Student: The target is the 3-methyladenine DNA glycosylase AlkD from Aerococcaceae: MQNLDTLISTLLDHEDLTVAKGMAAYQKNQFKFLGIKAPQRRELSRAWLHQAKLEVRQRYQEQVSPYIDWPMVRDLWALDFREAQYIAADYLKSVENYLLEEDLDQLQQFIVDKSWWDSVDVLVKRVGTLVHKYPSLEAQILTWSQAENIWLVRTSIIHQLGLKEGTDLTLLSKGIDNNLESQEFFLTKQLVGRYENMPKRIQNGSKNLCKSVLQR

The starting nanobody is: QVQLVESGGGSVQAGGSLRLSCAASGYTRYIGSMGWFRQAPGKEREGVAALSTGDGSTYYADSVKGRFTVSLDNAKNTVYLQMNSLKPEDTALYYCAAAYYSGAYYVYLGRAFYWGQGTQVTVSA

Backbone model:
């Protein structure tokens, strides 16, 4: 298991308070930032990520599940600077093929912790990949569409965003229907944004649904 | 880097009270949690109390719950430990710790990046 102390020390040595202020302001000051933008963050974390991926492959070869190092992801999520959560998201993306059906519960924990658009919308893609691989998870996703936590509801609506033609319009419609009367700003914006960001083929199917929501 | 300086230790009779202070100085920008530990002679260091510097959430050892209170002055980057109803078993060297984690539990477990030198608390029967 990779020791995070070296990674943390490296990140702290590269802080930039002027850049950090801009990054924090862009995220409405929800989080502290070190000021390390994505290209530099990926450079500084490259050796760590390489080793972390090798450990996932080794656990897979040895059939020791779960293959994902969830304790390490939790450690990164617990750090009080946002770049750590971005690094955890980079890790999960790089090893997403090793996600197991039961790992949805782990993803749920991070969707509801330190939640904002920048983390949730990245984790949503891992959820989409997992539900595509394990269609039985649709039932659990539908329970999220009725959750009190808006980030779970948002995930239930947009988890198929990267699937394009693979989008399950029935699942999408049920998620929207369960939230038609919501006055929550983030959900209303997501219904409109979902329409605007859909592939053209899917937009035609969803256009009437979005019109119905906006007209109500 | 970060320096932690404890104060407020001393000798007191059983049933008494003491208030410990730990002032953090230096580069404290990313300190997300602080906590108190203690070590009696011949024993391992153990967590006593911790809190998050952000949301103020706390964690306490069962042996001190109800008697000790941890609090924070964010403006001074100083954490306090109010110790009431002291027992001879509370005699130990008390350490302050600080971590980059935003939750109190991590620092409570000893996952800290900075440690103070300690302040002695002695409780007489």
């Amino acid at each position: 298991m990779q020791n995070l102390d070296t990674l943390i020390s490296t990140l702290l040595d590269h802080e930039d308070l002027t850049v950090a202020k801009g990054m924090a302001a862009y995220q409405k000051n929800q989080f502290k930032f070190l000021g390390i933008k994505a290209p530099q963050r990926r450079e500084l974390s490259r050796a760590w990520l390489h080793q972390a991926k090798l450990e996932v492959r080794q656990r897979y070869q040895e059939q020791v599940s779960p293959y994902i190092d969830w304790p390490m992801v939790r450690d990164l999520w617990a750090l009080d600077f946002r770049e750590a959560q971005y690094i955890a998201a980079d890790y999960l993306k790089s090893v997403e093929n090793y996600l197991l059906e039961e790992d949805l519960d782990q993803l749920q924990q991070f969707i509801v912790d330190k939640s904002w658009w920048d983390s949730v919308d990245v984790l949503v893609k891992r959820v989409g990949t997992l539900v595509h691989k394990y269609p039985s998870l649709e039932a659990q996703i539908l329970t999220w569409s009725q959750a009190e936590n808006i980030w779970l509801v948002r995930t239930s609506i947009i988890h198929q965003l990267g699937l394009k033609e693979g989008t399950d319009l029935t699942l999408l419609s049920k998620g929207i229907d369960n939230n038609l009367e919501s006055q929550e700003f983030f959900l209303t914006k997501q219904l409109v944004g979902r329409y605007e960001n859909m592939p053209k083929r899917i937009q035609n199917g969803s256009k009437n649904l979005c019109k119905s929501v906006l007209q109500r | 880097q970060v320096q932690l300086v404890e104060s407020g230790g001393g000798s007191v009779q059983a049933g008494g009270s003491l208030r410990l202070s730990c002032a953090a100085s230096g580069y404290t920008r990313y300190i997300g949690s602080m906590g108190w530990f203690r070590q009696a002679p011949g024993k391992e260091r153990e967590g006593v109390a911790a809190l998050s510097t952000g949301d103020g959430s706390t964690y306490y050892a069962d042996s001190v719950k109800g008697r000790f209170t941890v609090s924070l002055d964010n403006a001074k980057n100083t954490v306090y430990l109010q110790m009431n109803s002291l027992k001879p078993e509370d005699t130990a060297l008390y350490y302050c710790a600080a971590a980059y984690y935003s939750g109190a539990y991590y620092v409570y477990l000893g996952r800290a990046f900075y440690w103070g030198q300690g302040t002695q608390v002695t409780v007489s029967a």

Tutor: All the structures and binding effects we discuss are computed by a prediction model, not measured in a laboratory.

Student: The first step is F113H in the binder's CDR3, numbering straight along each chain. F113 rests against the target's I8. What does histidine do?

Tutor: It is predicted to improve binding, so this becomes the working design. H113 trades the I8 contact for a hydrogen bond to the target's D5, an acid that probably suits a polar ring. Elsewhere, the binder's R29 gains a salt bridge to the target's E15, while its Y100 and S102 lose touch with the target's D80.

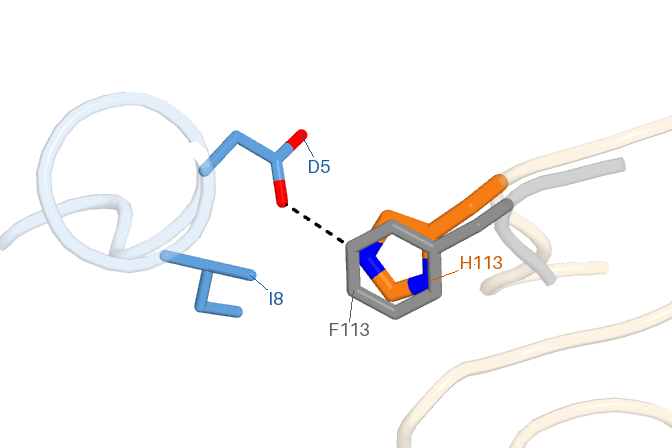
F113H beside the target's D5 and I8, with the old side chain gray, the new one orange and target residues blue. Throughout, dashed lines are the polar contacts of just the one model drawn; some don't hold up in repeat predictions, and the text doesn't count them.

Student: Next is Y30I in CDR1. Y30 lies against the target's L12, E15, K32, L34 and F81, and hydrogen-bonds to E15 and the backbone of F33.

Tutor: Predicted binding is far weaker, and the binder has no reliable placement, so Y30 stays. Isoleucine has neither a flat ring nor a polar group, and this partly greasy, partly polar site may need both.

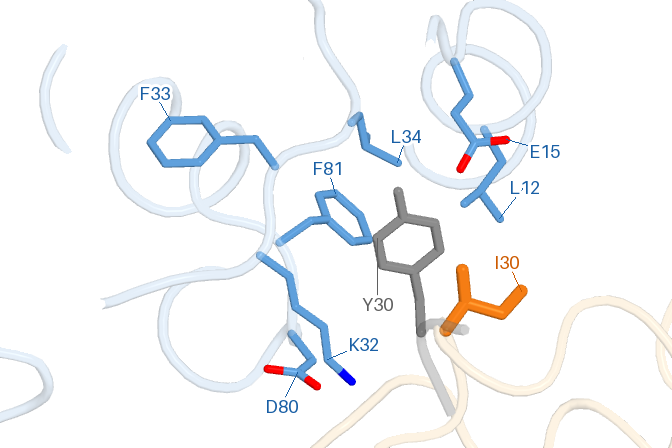
Y30I overlaid on the earlier pose, near the target's L12, E15, F33, L34 and F81.

Student: What about Y100V in CDR3? Y100 covers the target's I8 and L12.

Tutor: That swap is predicted to weaken binding greatly, leaving the complex uncertain. Valine is hydrophobic, but probably too short to span those two helix residues. We keep Y100.

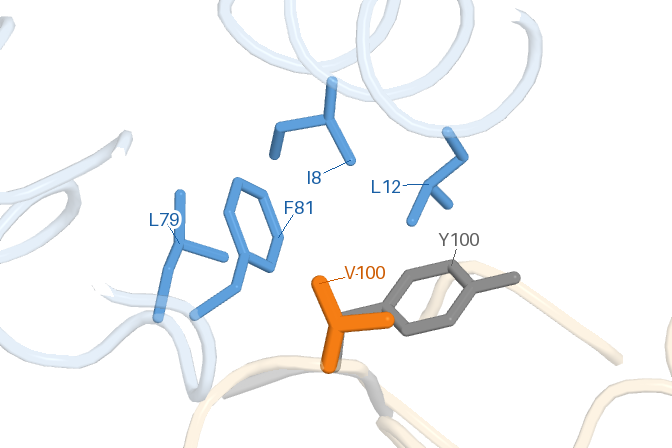
Y100V with the target's I8, L12, L79 and F81.

Student: And Y30G, at the tyrosine nestled among the target's L12, E15, L34 and F81?

Tutor: It is predicted to impair binding severely, with no dependable docking. Glycine removes the whole side chain, presumably leaving a gap and loosening the loop. The working design is unchanged.

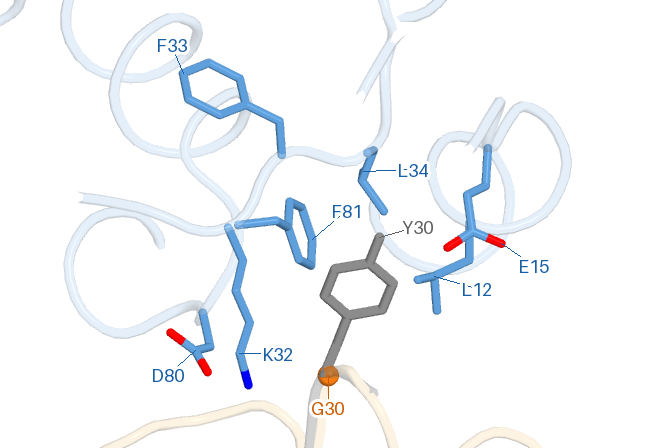
Y30G placed on the earlier pose, among the target's L12, E15, F33, L34 and F81.

Student: How does S102T fare? This CDR3 serine hydrogen-bonds to the backbone of the target's A78, both through its own backbone and through its side chain.

Tutor: Predicted binding is much weaker, and no clear arrangement emerges, so serine remains. Threonine keeps a hydroxyl, but its extra methyl may crowd a spot where the two backbones come close.

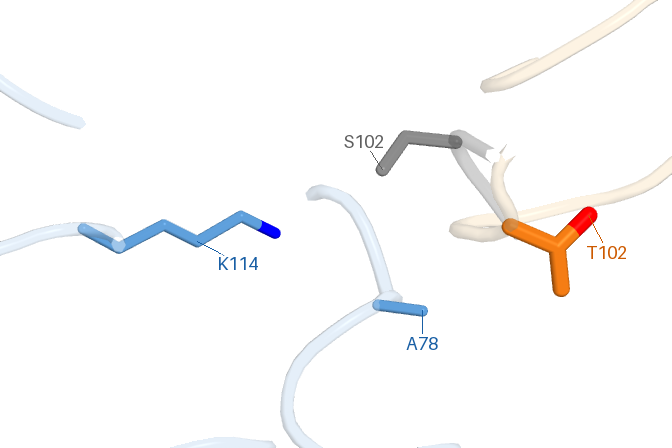
S102T superimposed on the earlier pose, with the target's A78 and K114.

Student: Then Y30M, replacing the ring that contacts the target's L12, L34 and F81 and bonds to E15 and F33?

Tutor: This is predicted to diminish binding sharply, and the binder's position becomes doubtful. Methionine is long and greasy, yet lacks a ring and a hydrogen-bond donor, so hydrophobic bulk alone seems insufficient. Y30 is retained.

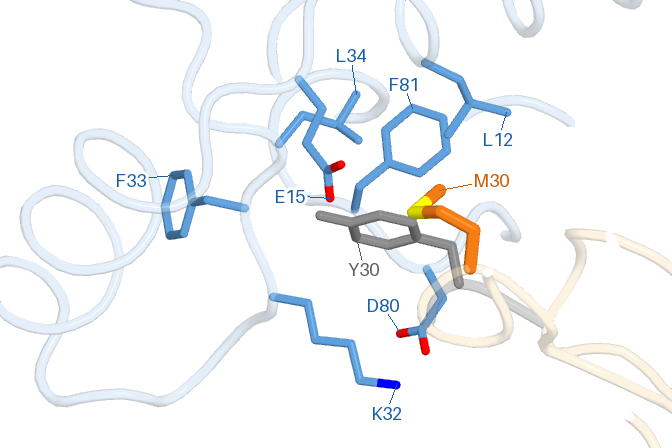
Y30M set onto the earlier pose, beside the target's L12, E15, F33, L34 and F81.

Student: What happens with S102R, at the serine bonded to the backbone of the target's A78?

Tutor: It is predicted to weaken binding drastically, without a trustworthy pose, and is dropped. Together with threonine, arginine suggests there is little room for anything larger than serine, even with the target's acidic D80 nearby.

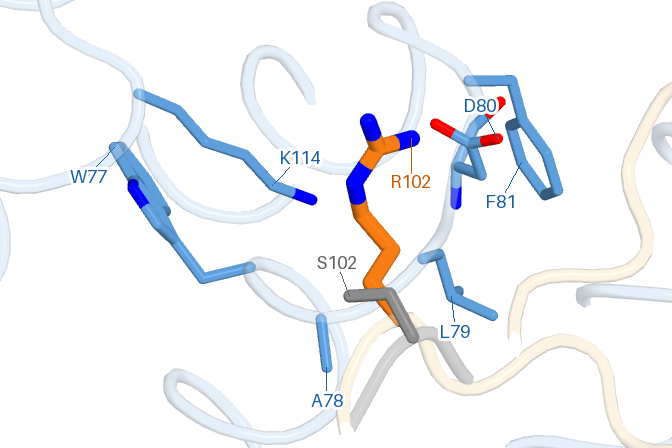
S102R overlaid on the earlier pose, near the target's A78, D80 and K114.

Student: Now R111Y in CDR3. R111 forms a salt bridge with the target's D75.

Tutor: Predicted binding is far weaker, and the model cannot settle on a complex. Tyrosine has no positive charge to pair with aspartate, which is the likely cost. R111 stays.

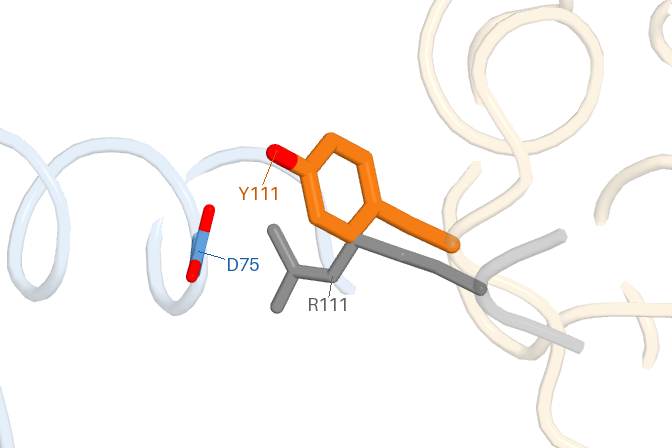
R111Y and the target's D75.

Student: And Y101H? This CDR3 tyrosine leans on the target's D75, A78 and L79.

Tutor: The swap is predicted to impair binding heavily, with no convincing fit, so we leave it out. A smaller, more polar ring probably covers the hydrophobic A78 and L79 less well.

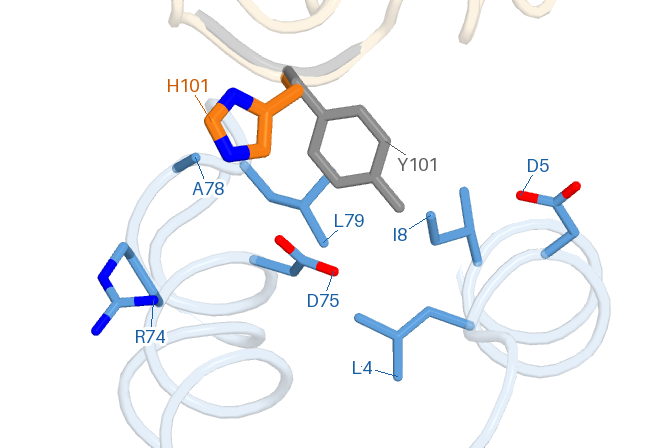
Y101H placed on the earlier pose, with the target's I8, D75, A78 and L79.

Student: What about Y101R, at that same contact with the target's D75, A78 and L79?

Tutor: Predicted binding is again much weaker, and the placement is unresolved. Arginine could in principle pair with D75, but both swaps suggest that a broad, largely nonpolar ring matters more here. Y101 remains.

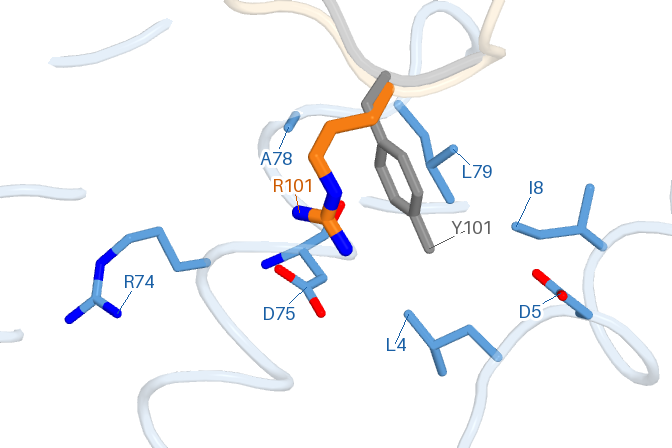
Y101R superimposed on the earlier pose, near the target's I8, D75, A78 and L79.

Student: Next comes Y106E in CDR3. Y106 hydrogen-bonds to the target's D75 and sits against both D75 and A78.

Tutor: It is predicted to diminish binding, so Y106 stays. E106 still touches A78 but loses D75, plausibly because the two acids repel. The binder's H113 also loses its bond to D5. Its Y100 and S102 regain the target's D80, and S102 bonds to the target's K114, apparently without making up the loss.

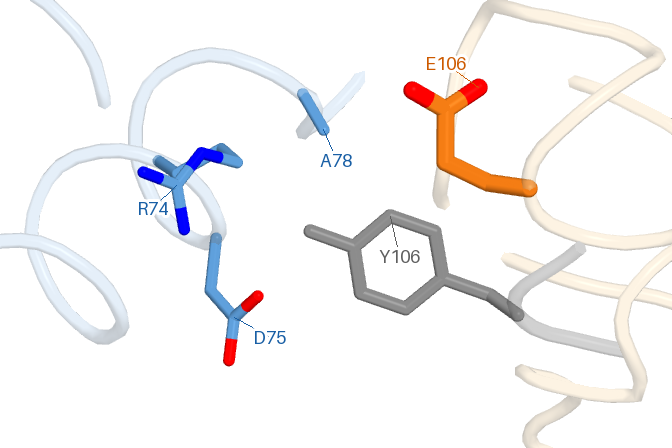
Y106E beside the target's R74, D75 and A78.

Student: How about H113M, where the histidine hydrogen-bonds to the target's D5?

Tutor: Predicted binding is weaker, and we keep H113. Methionine only grazes D5 and I8. Since phenylalanine also trails histidine, this position seems to favor a polar partner for D5 over a greasy side chain.

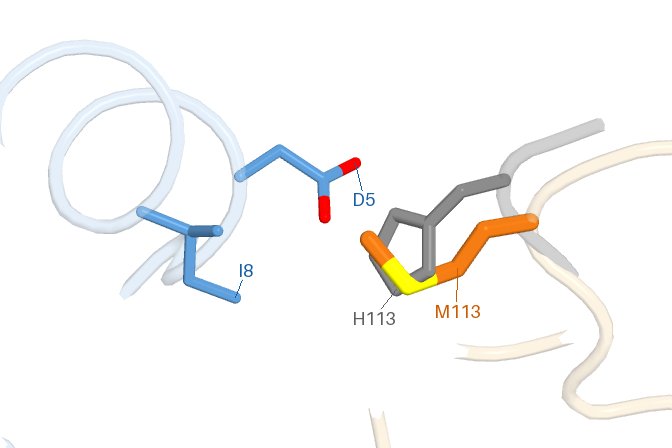
H113M with the target's D5 and I8.

Student: Then Y27F in CDR1. Y27 rests on the target's E15 and hydrogen-bonds to it.

Tutor: That is predicted to weaken binding greatly, with no credible pose, so it is set aside. Phenylalanine keeps the rigid ring without the hydroxyl, perhaps leaving a nonpolar ring against a charged residue with no bond to compensate.

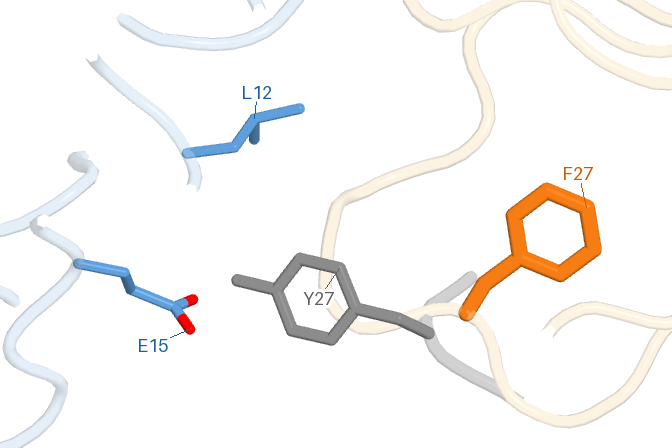
Y27F laid over the earlier pose, near the target's L12 and E15.

Student: And Y30H, at the tyrosine that touches the target's L12, E15, K32, L34 and F81 and bonds to E15 and F33?

Tutor: Predicted binding is about the same, and the working design keeps Y30. H30 holds on to L12, L34 and E15, including the E15 hydrogen bond, but loses K32, F33 and F81. Other contacts shift too: the binder regains the target's D80 and K114 but loses its bond to D5, among others. Unlike isoleucine, glycine and methionine, histidine is a flat ring that can donate a hydrogen bond, which may be why it is tolerated.

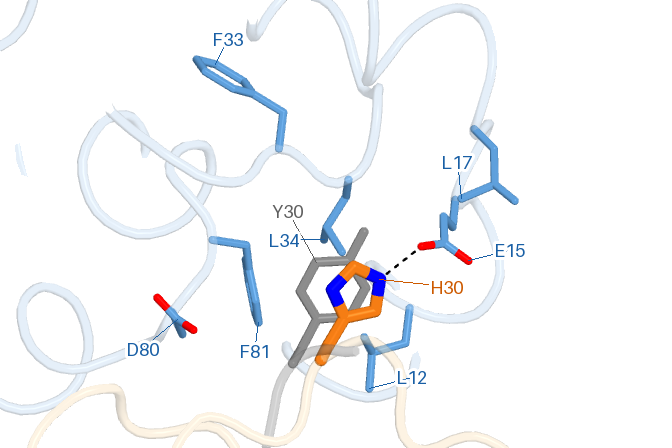
Y30H among the target's L12, E15, F33, L34 and F81.

Student: What does Y27M do, replacing the tyrosine that lies on the target's E15 and bonds to it?

Tutor: It is predicted to boost binding greatly, and it joins the working design. M27 leaves E15 and settles against the target's L12, while the binder's Y101 gains contact with I8. The binder's R29 loses its salt bridge to E15, and S102 its side-chain bond to A78. So the lost hydroxyl alone cannot explain the Y27F result. Methionine's flexibility may let it reach hydrophobic surface that a rigid ring cannot, though the contacts don't fully account for so large a gain.

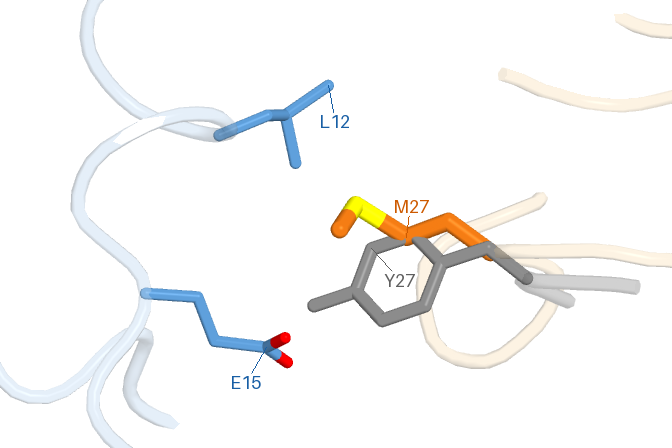
Y27M beside the target's L12 and E15.

Student: Which design comes out best overall?

Tutor: The one carrying F113H and Y27M. Its predicted binding is far stronger than the starting design's, and its interface is modelled with confidence.

Its sequence is: QVQLVESGGGSVQAGGSLRLSCAASGMTRYIGSMGWFRQAPGKEREGVAALSTGDGSTYYADSVKGRFTVSLDNAKNTVYLQMNSLKPEDTALYYCAAAYYSGAYYVYLGRAHYWGQGTQVTVSA

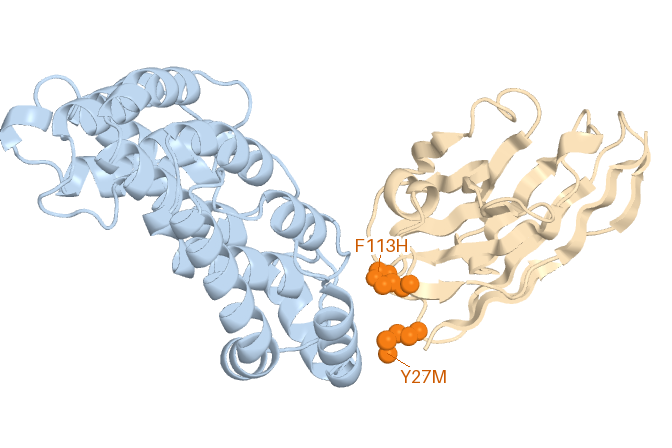
The whole final complex, with the target pale blue, the binder pale orange and the side chains changed by F113H and Y27M as orange spheres.

Student: What does this target want from a binder?

Tutor: The predictions favor covering its hydrophobic residues while giving the surrounding acids suitable partners. The binder's Y100 and Y101 provide broad rings over the target's I8, L12, A78 and L79, and a flexible M27 adds to the cover on L12. Binder position 30 favors a ring that can hydrogen-bond to the target's E15, either tyrosine or histidine, while the neighboring R29 holds the backbone of the target's K32 and F33.

The target's D75 is best met by the charge of R111 and the hydroxyl of Y106, and its D5 by H113. Position 102 favors a small serine close to the backbone of the target's A78.

In the binder, the predictions argue against ringless residues at 30, a short side chain at 100, smaller or charged ones at 101, added bulk at 102, an acid at 106, losing the charge at 111, greasy residues at 113, and phenylalanine at 27.